Client: The target is the lysozyme inhibitor LprI N-terminal domain-containing protein from Paraburkholderia.

Target sequence: MKKRIVATLLVAASLVAAQESFADDACTAHAHADKRLDPIRAKLPEVITSPTMQQLADHSKPTKTEKQALVAYDEDRSFCEQQFGAQFTGEAANAFALFVSNSRKLRASLYSGQIDYAAFIATDSDNLQAFVNYNTALQSRAQAQAAAAKQAKERAEQQERIANEALEQQQEEFEADQKRQKMQAISDALQRFSDSLRRPQPVVTNCQSSYGNTRCTTY

Starting minibinder: MIDFKGISKKTARKALRKAKKRSDSPAAKQIVRAMRFLVSMGYITPEAALAFLQFLGIPIDPDDVDDE

Computed backbone of the complex, before any changes:
Amino acid sequence: MKKRIVATLLVAASLVAAQESFADDACTAHAHADKRLDPIRAKLPEVITSPTMQQLADHSKPTKTEKQALVAYDEDRSFCEQQFGAQFTGEAANAFALFVSNSRKLRASLYSGQIDYAAFIATDSDNLQAFVNYNTALQSRAQAQAAAAKQAKERAEQQERIANEALEQQQEEFEADQKRQKMQAISDALQRFSDSLRRPQPVVTNCQSSYGNTRCTTY
Amino acid sequence: MIDFKGISKKTARKALRKAKKRSDSPAAKQIVRAMRFLVSMGYITPEAALAFLQFLGIPIDPDDVDDE
């Protein structure tokens, strides 16, 4: 039974991992392996954060052949943007959508010749940094919220312990008071018994003194 | 603190996928997804992506980054 359950879970996890790996591989092939991109490979860095000095200083604009390559570049990038975009939710989806919109505007500006290759690389790097900064802020806020929730839970648990200790202390005080009342009653009974032993006759005489008056009764 | 120097691209991408699986936080899962996207597109290296996640306090299992 355990072996079948473990095997089933491993198979399900493997299928999910394979689907994610296939999507990453398909996106990587679109981004890097497309031969139509060959005319622009020298102009655009393989890793946008690692351009050569020549790429950073390249103030040329796309040639006719390079514009054709930029159409393919946009197709490949749009494919990947759509594949990953569907996976984001909430504020992360908003951040991603903004990044994609700005990235596509930059590709169009390069294609049209409004900007040169150097300007594209610099501005695309700025767009990347903004995306990274936004995601950093989302994570920092999530971490702060989790820490605050943990602290609130710990304080509530501490307050419950303090309240329980107070209730226990009240019960202990009540029980101690009852014990004292019982011990006083025992002490009083022992005193009455001791007094009866010191008298020569079985008759008990109780005397009370009040402001100089003494009253005795004999039983 | 894990040093990602010399890690192969294959191992680094595998570690990125596993970091998403191991994360308890929805926000952390989204950031790991963003890093996988940036690596796939060629914006950053897989090594840089892992270093960034570690900087943000997203746990990276040392066993996931060992090369054999």

Consultant: Every structure and effect on binding described here is computed, not measured.

Client: What happens in the first round, with Ala34→Trp and Tyr43→Met in the binder?

Consultant: The pair comes out far behind the starting design in the prediction. Trp34 reaches further across the target, to Phe96 and Phe99, but Met43 loses tyrosine's hydrogen bond to target Arg77 and its contact with target Leu128. That loss, or crowding by tryptophan, may outweigh the new packing.

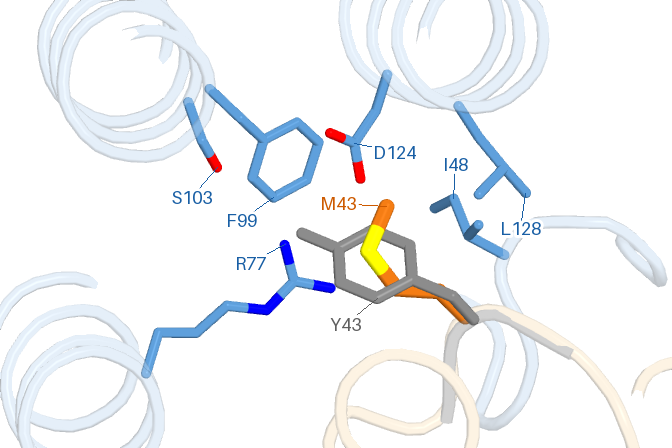
Tyr43→Met is shown near target Ile48, Arg77, Phe99 and Leu128, with the old side chain gray, the new one orange and target residues blue. In every panel, a dashed line is a polar contact in that particular model; the discussion ignores those that don't recur across predictions.

Client: What about Lys20→Leu, Phe37→Tyr, Leu38→Tyr and Tyr43→Arg?

Consultant: These also come out far behind, with no reliable placement on the target. Leucine cannot keep Lys20's salt bridge to target Glu20, and arginine would bring charge near the target's hydrophobic Ile48 and Phe99, but the cause remains uncertain.

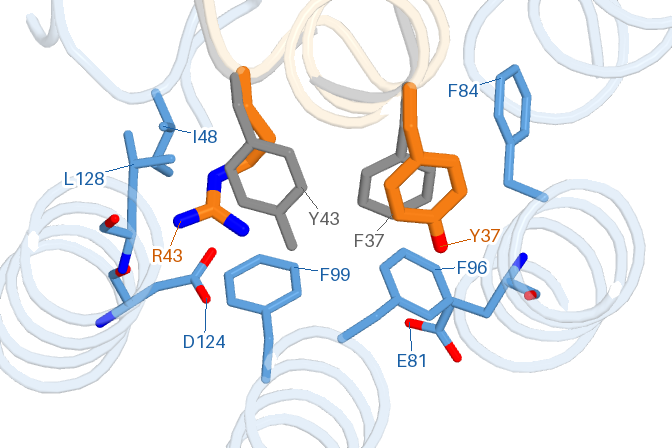
Tyr43→Arg and Phe37→Tyr are overlaid on the earlier pose, near target Ile48, Phe84 and Phe99.

Client: And Arg33→Leu with Phe37→Tyr?

Consultant: This pair comes out ahead in the prediction and becomes the running best. Leu33 gives up a hydrogen bond to the backbone of target Gln87 but now lies against target Phe84 as well as Phe88. Tyr37 keeps the old ring's contacts and adds target Cys80. Leucine plausibly suits this aromatic patch, though either substitution could be responsible.

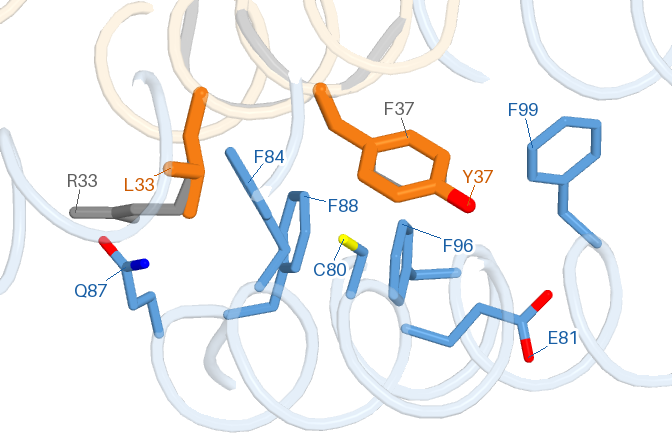
Phe37→Tyr and Arg33→Leu appear with target Cys80, Phe84, Gln87 and Phe88.

Client: How do Ala28→Gly, Tyr43→Val, Phe52→Gln and Ile58→Met fare?

Consultant: They come out behind the running best. In the loop after the binder's second helix, Val43 retains target Leu128 but loses Ile48 and Phe99. In the third helix, Gln52 lets go of target Val132 and Asn135. Removing both rings probably leaves hydrophobic surface uncovered.

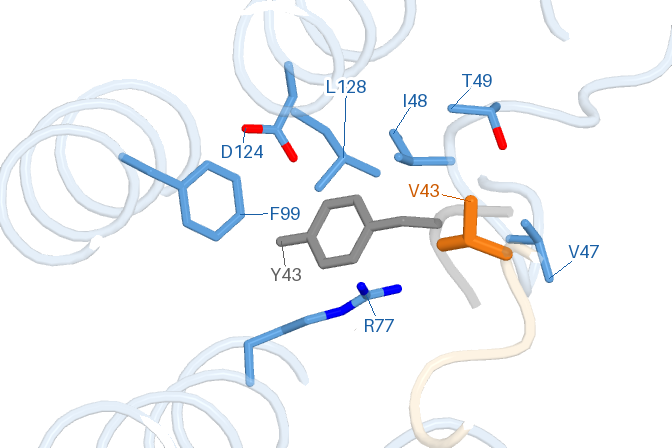
Tyr43→Val is shown among target Ile48, Phe99 and Leu128.

Client: What comes of Arg13→Val, Ala34→Ser, Arg36→Val and Gly57→Asn?

Consultant: The prediction puts them ahead, and all four are carried forward. Ser34 stays against target Phe88 and Phe131 while adding a hydrogen bond to target Asn135. Val36 trades a salt bridge with target Asp24 for packing against target Phe84, Val13 meets that same Asp24, and Asn57 makes no lasting contact. Serine may help by adding a polar bond with little bulk, but its effect is not isolated.

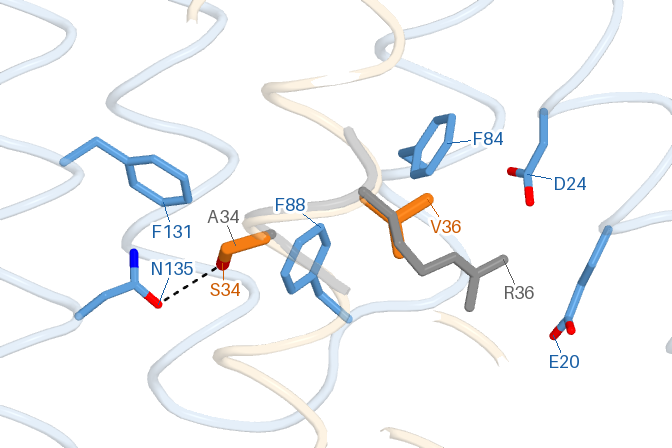
Ala34→Ser and Arg36→Val appear with target Asp24, Phe84, Phe131 and Asn135.

Client: What about Val13→Thr and Ala27→Leu?

Consultant: That round comes out behind. The binder adopts a different pose, in which Thr13 loses target Asp24 and position 27 leaves target Leu138 for Thr49, Ser125 and Gln129. Leucine may not fit where alanine sits, though the contacts do not establish why the binder moves.

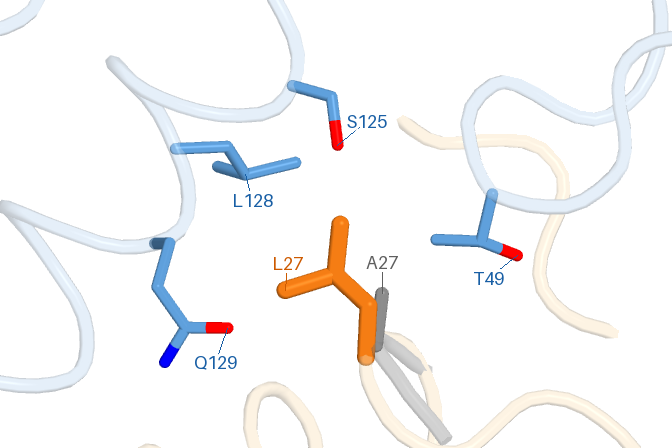
Ala27→Leu is shown near target Thr49, Ser125 and Gln129, with the old binder overlaid on the new pose.

Client: And Arg17→His with Ser34→Leu?

Consultant: Together they come out far behind in the prediction. His17 hydrogen-bonds to target Asp24 but lacks arginine's salt bridges to the target's Glu20 and Asp24. Leu34 reaches target Val132 while losing the hydrogen bond to target Asn135. A mostly neutral histidine probably suits the acidic patch less well, and leucine may be too bulky.

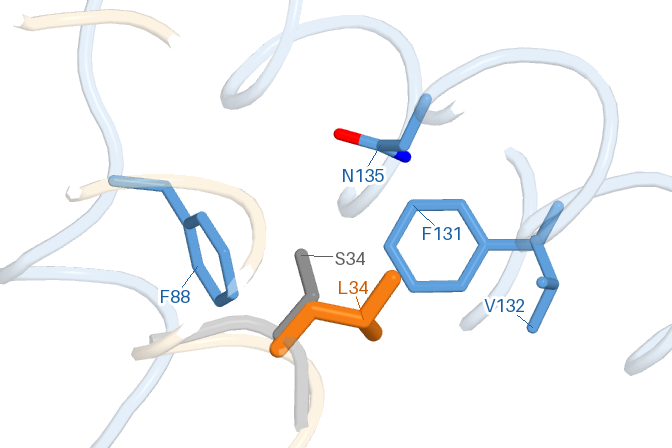
Ser34→Leu is shown with target Phe88, Phe131, Val132 and Asn135.

Client: How about Ser34→Met and Ile58→Gln?

Consultant: This variant comes out behind. Like leucine, Met34 gains target Val132 and forfeits serine's hydrogen bond. Gln58 only grazes target Gln139, where isoleucine rests firmly. Again, extra reach at position 34 does not appear to repay the losses.

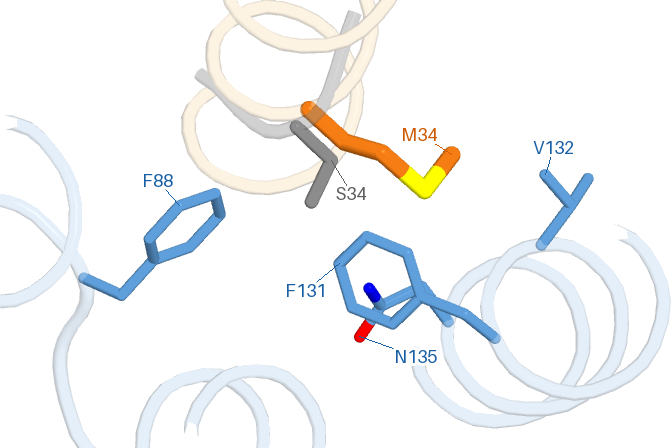
Ser34→Met appears beside target Phe88, Phe131, Val132 and Asn135.

Client: What do Leu38→Arg and Phe52→Glu do?

Consultant: They leave the design behind the running best in the prediction. Arg38 abandons target Phe99, Leu128 and Phe131 for Val132, while Glu52 loses the ring's contacts with target Val132 and Asn135. Charged groups are costly to pull out of water, which likely makes them poor partners for this largely hydrophobic surface.

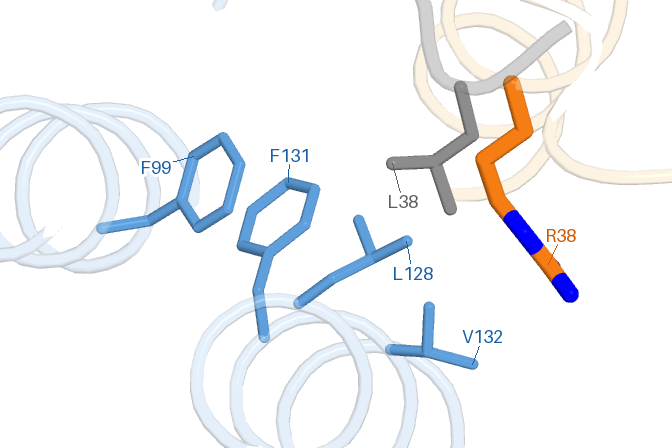
Leu38→Arg is shown with target Phe99, Leu128, Phe131 and Val132.

Client: And Lys10→Glu, Leu33→Phe, Tyr37→Phe and Leu56→Val?

Consultant: The set comes out behind. Phe33 and Phe37 touch the same target residues as their predecessors, so their contacts explain little. Val56 loses target Thr136, and the binder's first helix loses packing against target Asp24 and Thr28, perhaps because that acidic region repels Glu10.

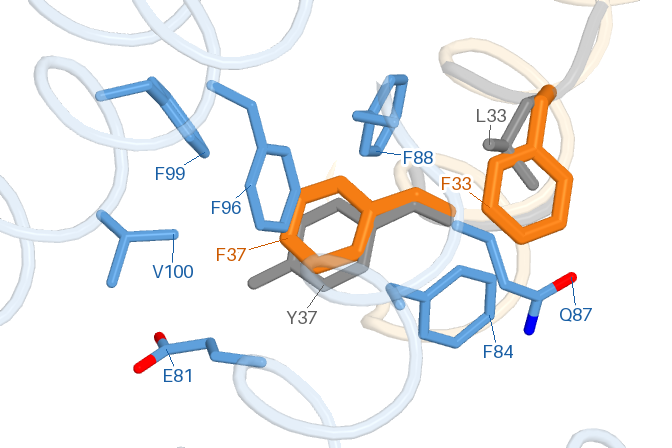
Tyr37→Phe and Leu33→Phe appear among target Phe84, Phe88, Phe96 and Phe99.

Client: What happens with Tyr37→Glu, Ser40→Thr, Met41→Trp and Gly42→Leu?

Consultant: They come out far behind, and the prediction finds no convincing bound arrangement. Glu37 would put a charge among the target's phenylalanines, and Trp41 might crowd target Arg77 and Cys80. Replacing flexible Gly42 could also disturb its backbone hydrogen bond to target Ile48.

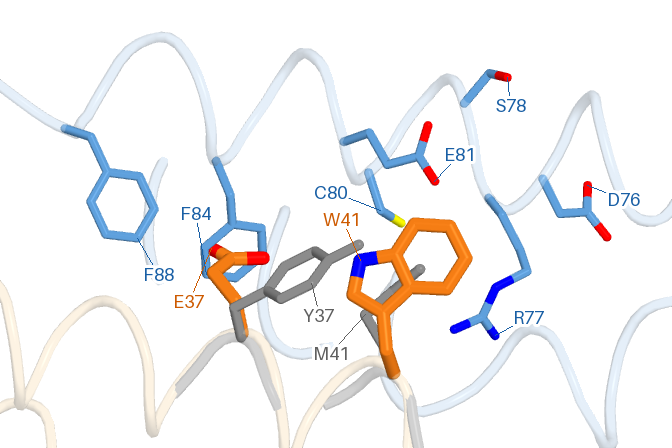
Tyr37→Glu and Met41→Trp are overlaid on the earlier pose, near target Arg77, Cys80, Glu81 and Phe84.

Client: How do Lys9→Ser, Arg17→Gln, Leu38→Asn and Leu56→Glu compare?

Consultant: In the prediction they come out far behind. Ser9 loses target Thr28, and Gln17 cannot form arginine's salt bridges. Asn38 withdraws from target Phe99 and Phe131, while Glu56 merely brushes target Thr136 and Gln139. All three binder helices lose contacts, so the damage may be cumulative.

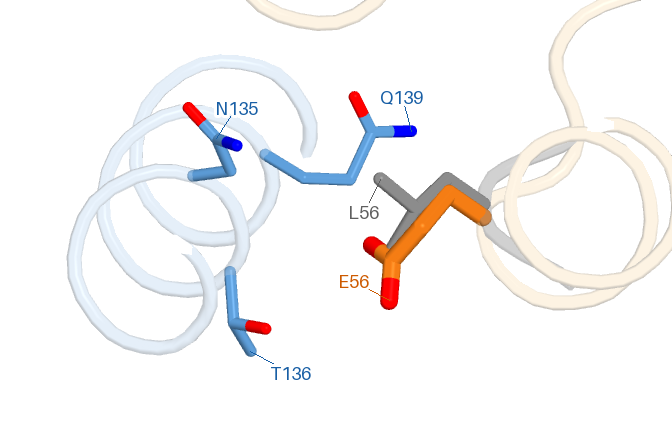
Leu56→Glu is shown near target Asn135, Thr136 and Gln139.

Client: What about Gln30→Tyr and Phe52→His?

Consultant: The pair comes out behind. Tyr30 gains target Phe131, Leu138 and a hydrogen bond to Asn135, but sacrifices glutamine's hydrogen bonding with target Thr89. The smaller, more polar His52 scarcely reaches target Val132. The new contacts seem insufficient to replace the old ones.

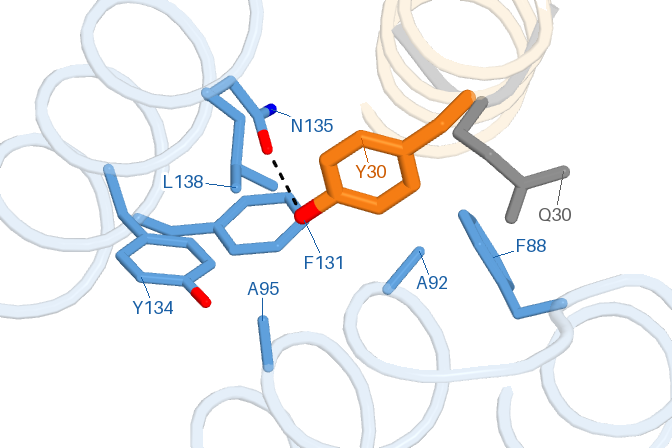
Gln30→Tyr appears with target Phe88, Phe131, Asn135 and Leu138.

Client: And Gln30→Leu, Ile31→Leu, Leu33→Tyr and Thr45→Val?

Consultant: This round comes out far behind in the prediction. Leu30 preserves glutamine's packing but not its bonds to target Thr89, Leu31 loses target Leu138, and binder Ser34 no longer bonds to target Asn135. Tyr33 adds a hydrogen bond to the backbone of target Phe84, apparently too little to compensate.

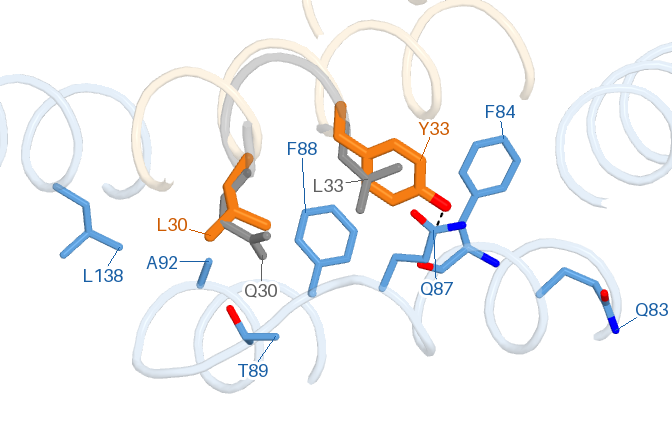
Gln30→Leu and Leu33→Tyr are shown with target Phe84, Phe88, Thr89 and Ala92.

Client: What comes of Ser34→Tyr with Met41→Asp?

Consultant: The variant comes out far behind, without a trustworthy pose. Tyrosine may be too large for serine's space beside target Phe88 and Phe131. Aspartate is also unlikely to reproduce methionine's packing against target Arg77 and Cys80, despite the nearby positive charge.

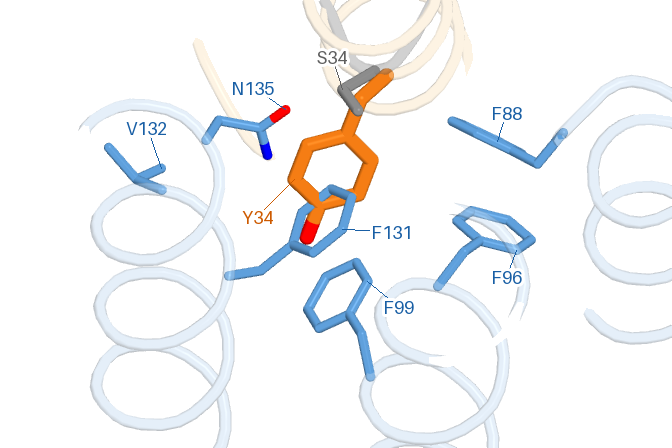
Ser34→Tyr is overlaid on the earlier pose, near target Phe88, Phe131 and Asn135.

Client: How about Arg17→Lys, Ser34→Gln, Ser40→Asn and Thr45→Ser?

Consultant: These come out far behind in the prediction. Lys17 keeps the salt bridge to target Asp24 but loses target Glu20 and Gln87. Gln34 retains serine's contacts, Asn40 remains peripheral, and Ser45 slips from target Val47. The binder's first helix also loses packing, though the contacts only partly explain so large a drop.

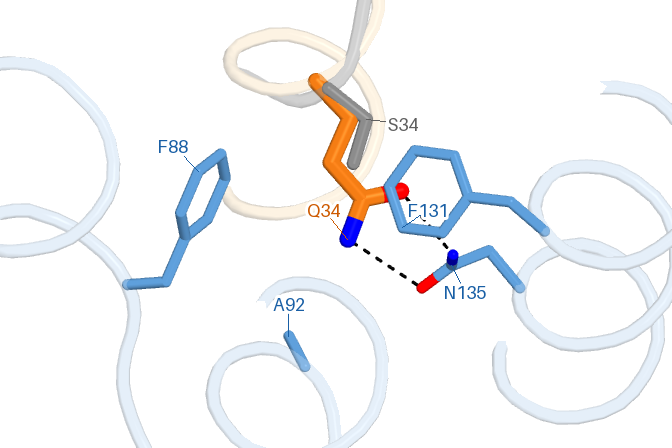
Ser34→Gln appears beside target Phe88, Phe131 and Asn135.

Client: Which design is best overall?

Consultant: The running best from the fifth round, which comes out far ahead of the start in the prediction and has a confidently modelled interface. It carries Arg13→Val, Arg33→Leu, Ala34→Ser, Arg36→Val, Phe37→Tyr and Gly57→Asn.

Final sequence: MIDFKGISKKTAVKALRKAKKRSDSPAAKQIVLSMVYLVSMGYITPEAALAFLQFLNIPIDPDDVDDE

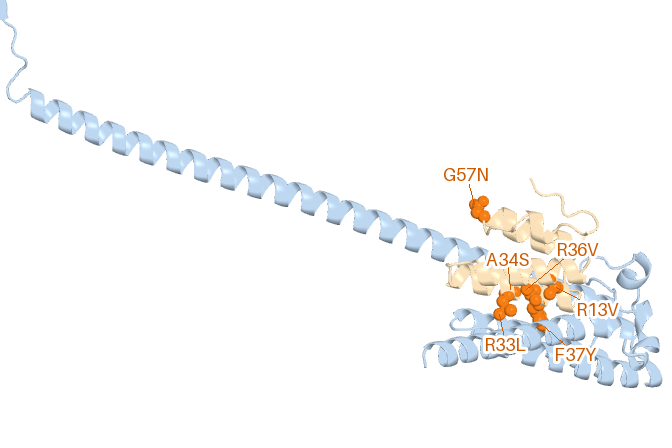
The whole final complex is shown with the target pale blue, the binder pale orange and side chains that differ from the start as orange spheres.

Client: What does this target want from a binder?

Consultant: Substitutions always come in groups here, so individual preferences are inferences. The predictions favor a hydrophobic face on the binder's second helix, with Leu33, Val36, an aromatic ring at 37 and Leu38 covering the target's Phe84, Phe88, Phe96, Phe99 and Phe131. Within that face, they favor a small residue at 34, such as serine bonding to target Asn135.

Around this core, they favor binder Gln30 for hydrogen bonding to target Thr89, and binder Arg17 for the target's acidic Glu20 and Asp24. They also favor keeping the binder's Met41, Gly42 and Tyr43 against target Arg77 and Ile48, and its hydrophobic Phe52, Leu56 and Ile58 along the target helix from Val132 to Gln139.

The predicted choices to avoid are anything larger than serine at binder position 34, charged or strongly polar replacements at 37, 38, 41, 52 and 56, and removal of the ring at 43.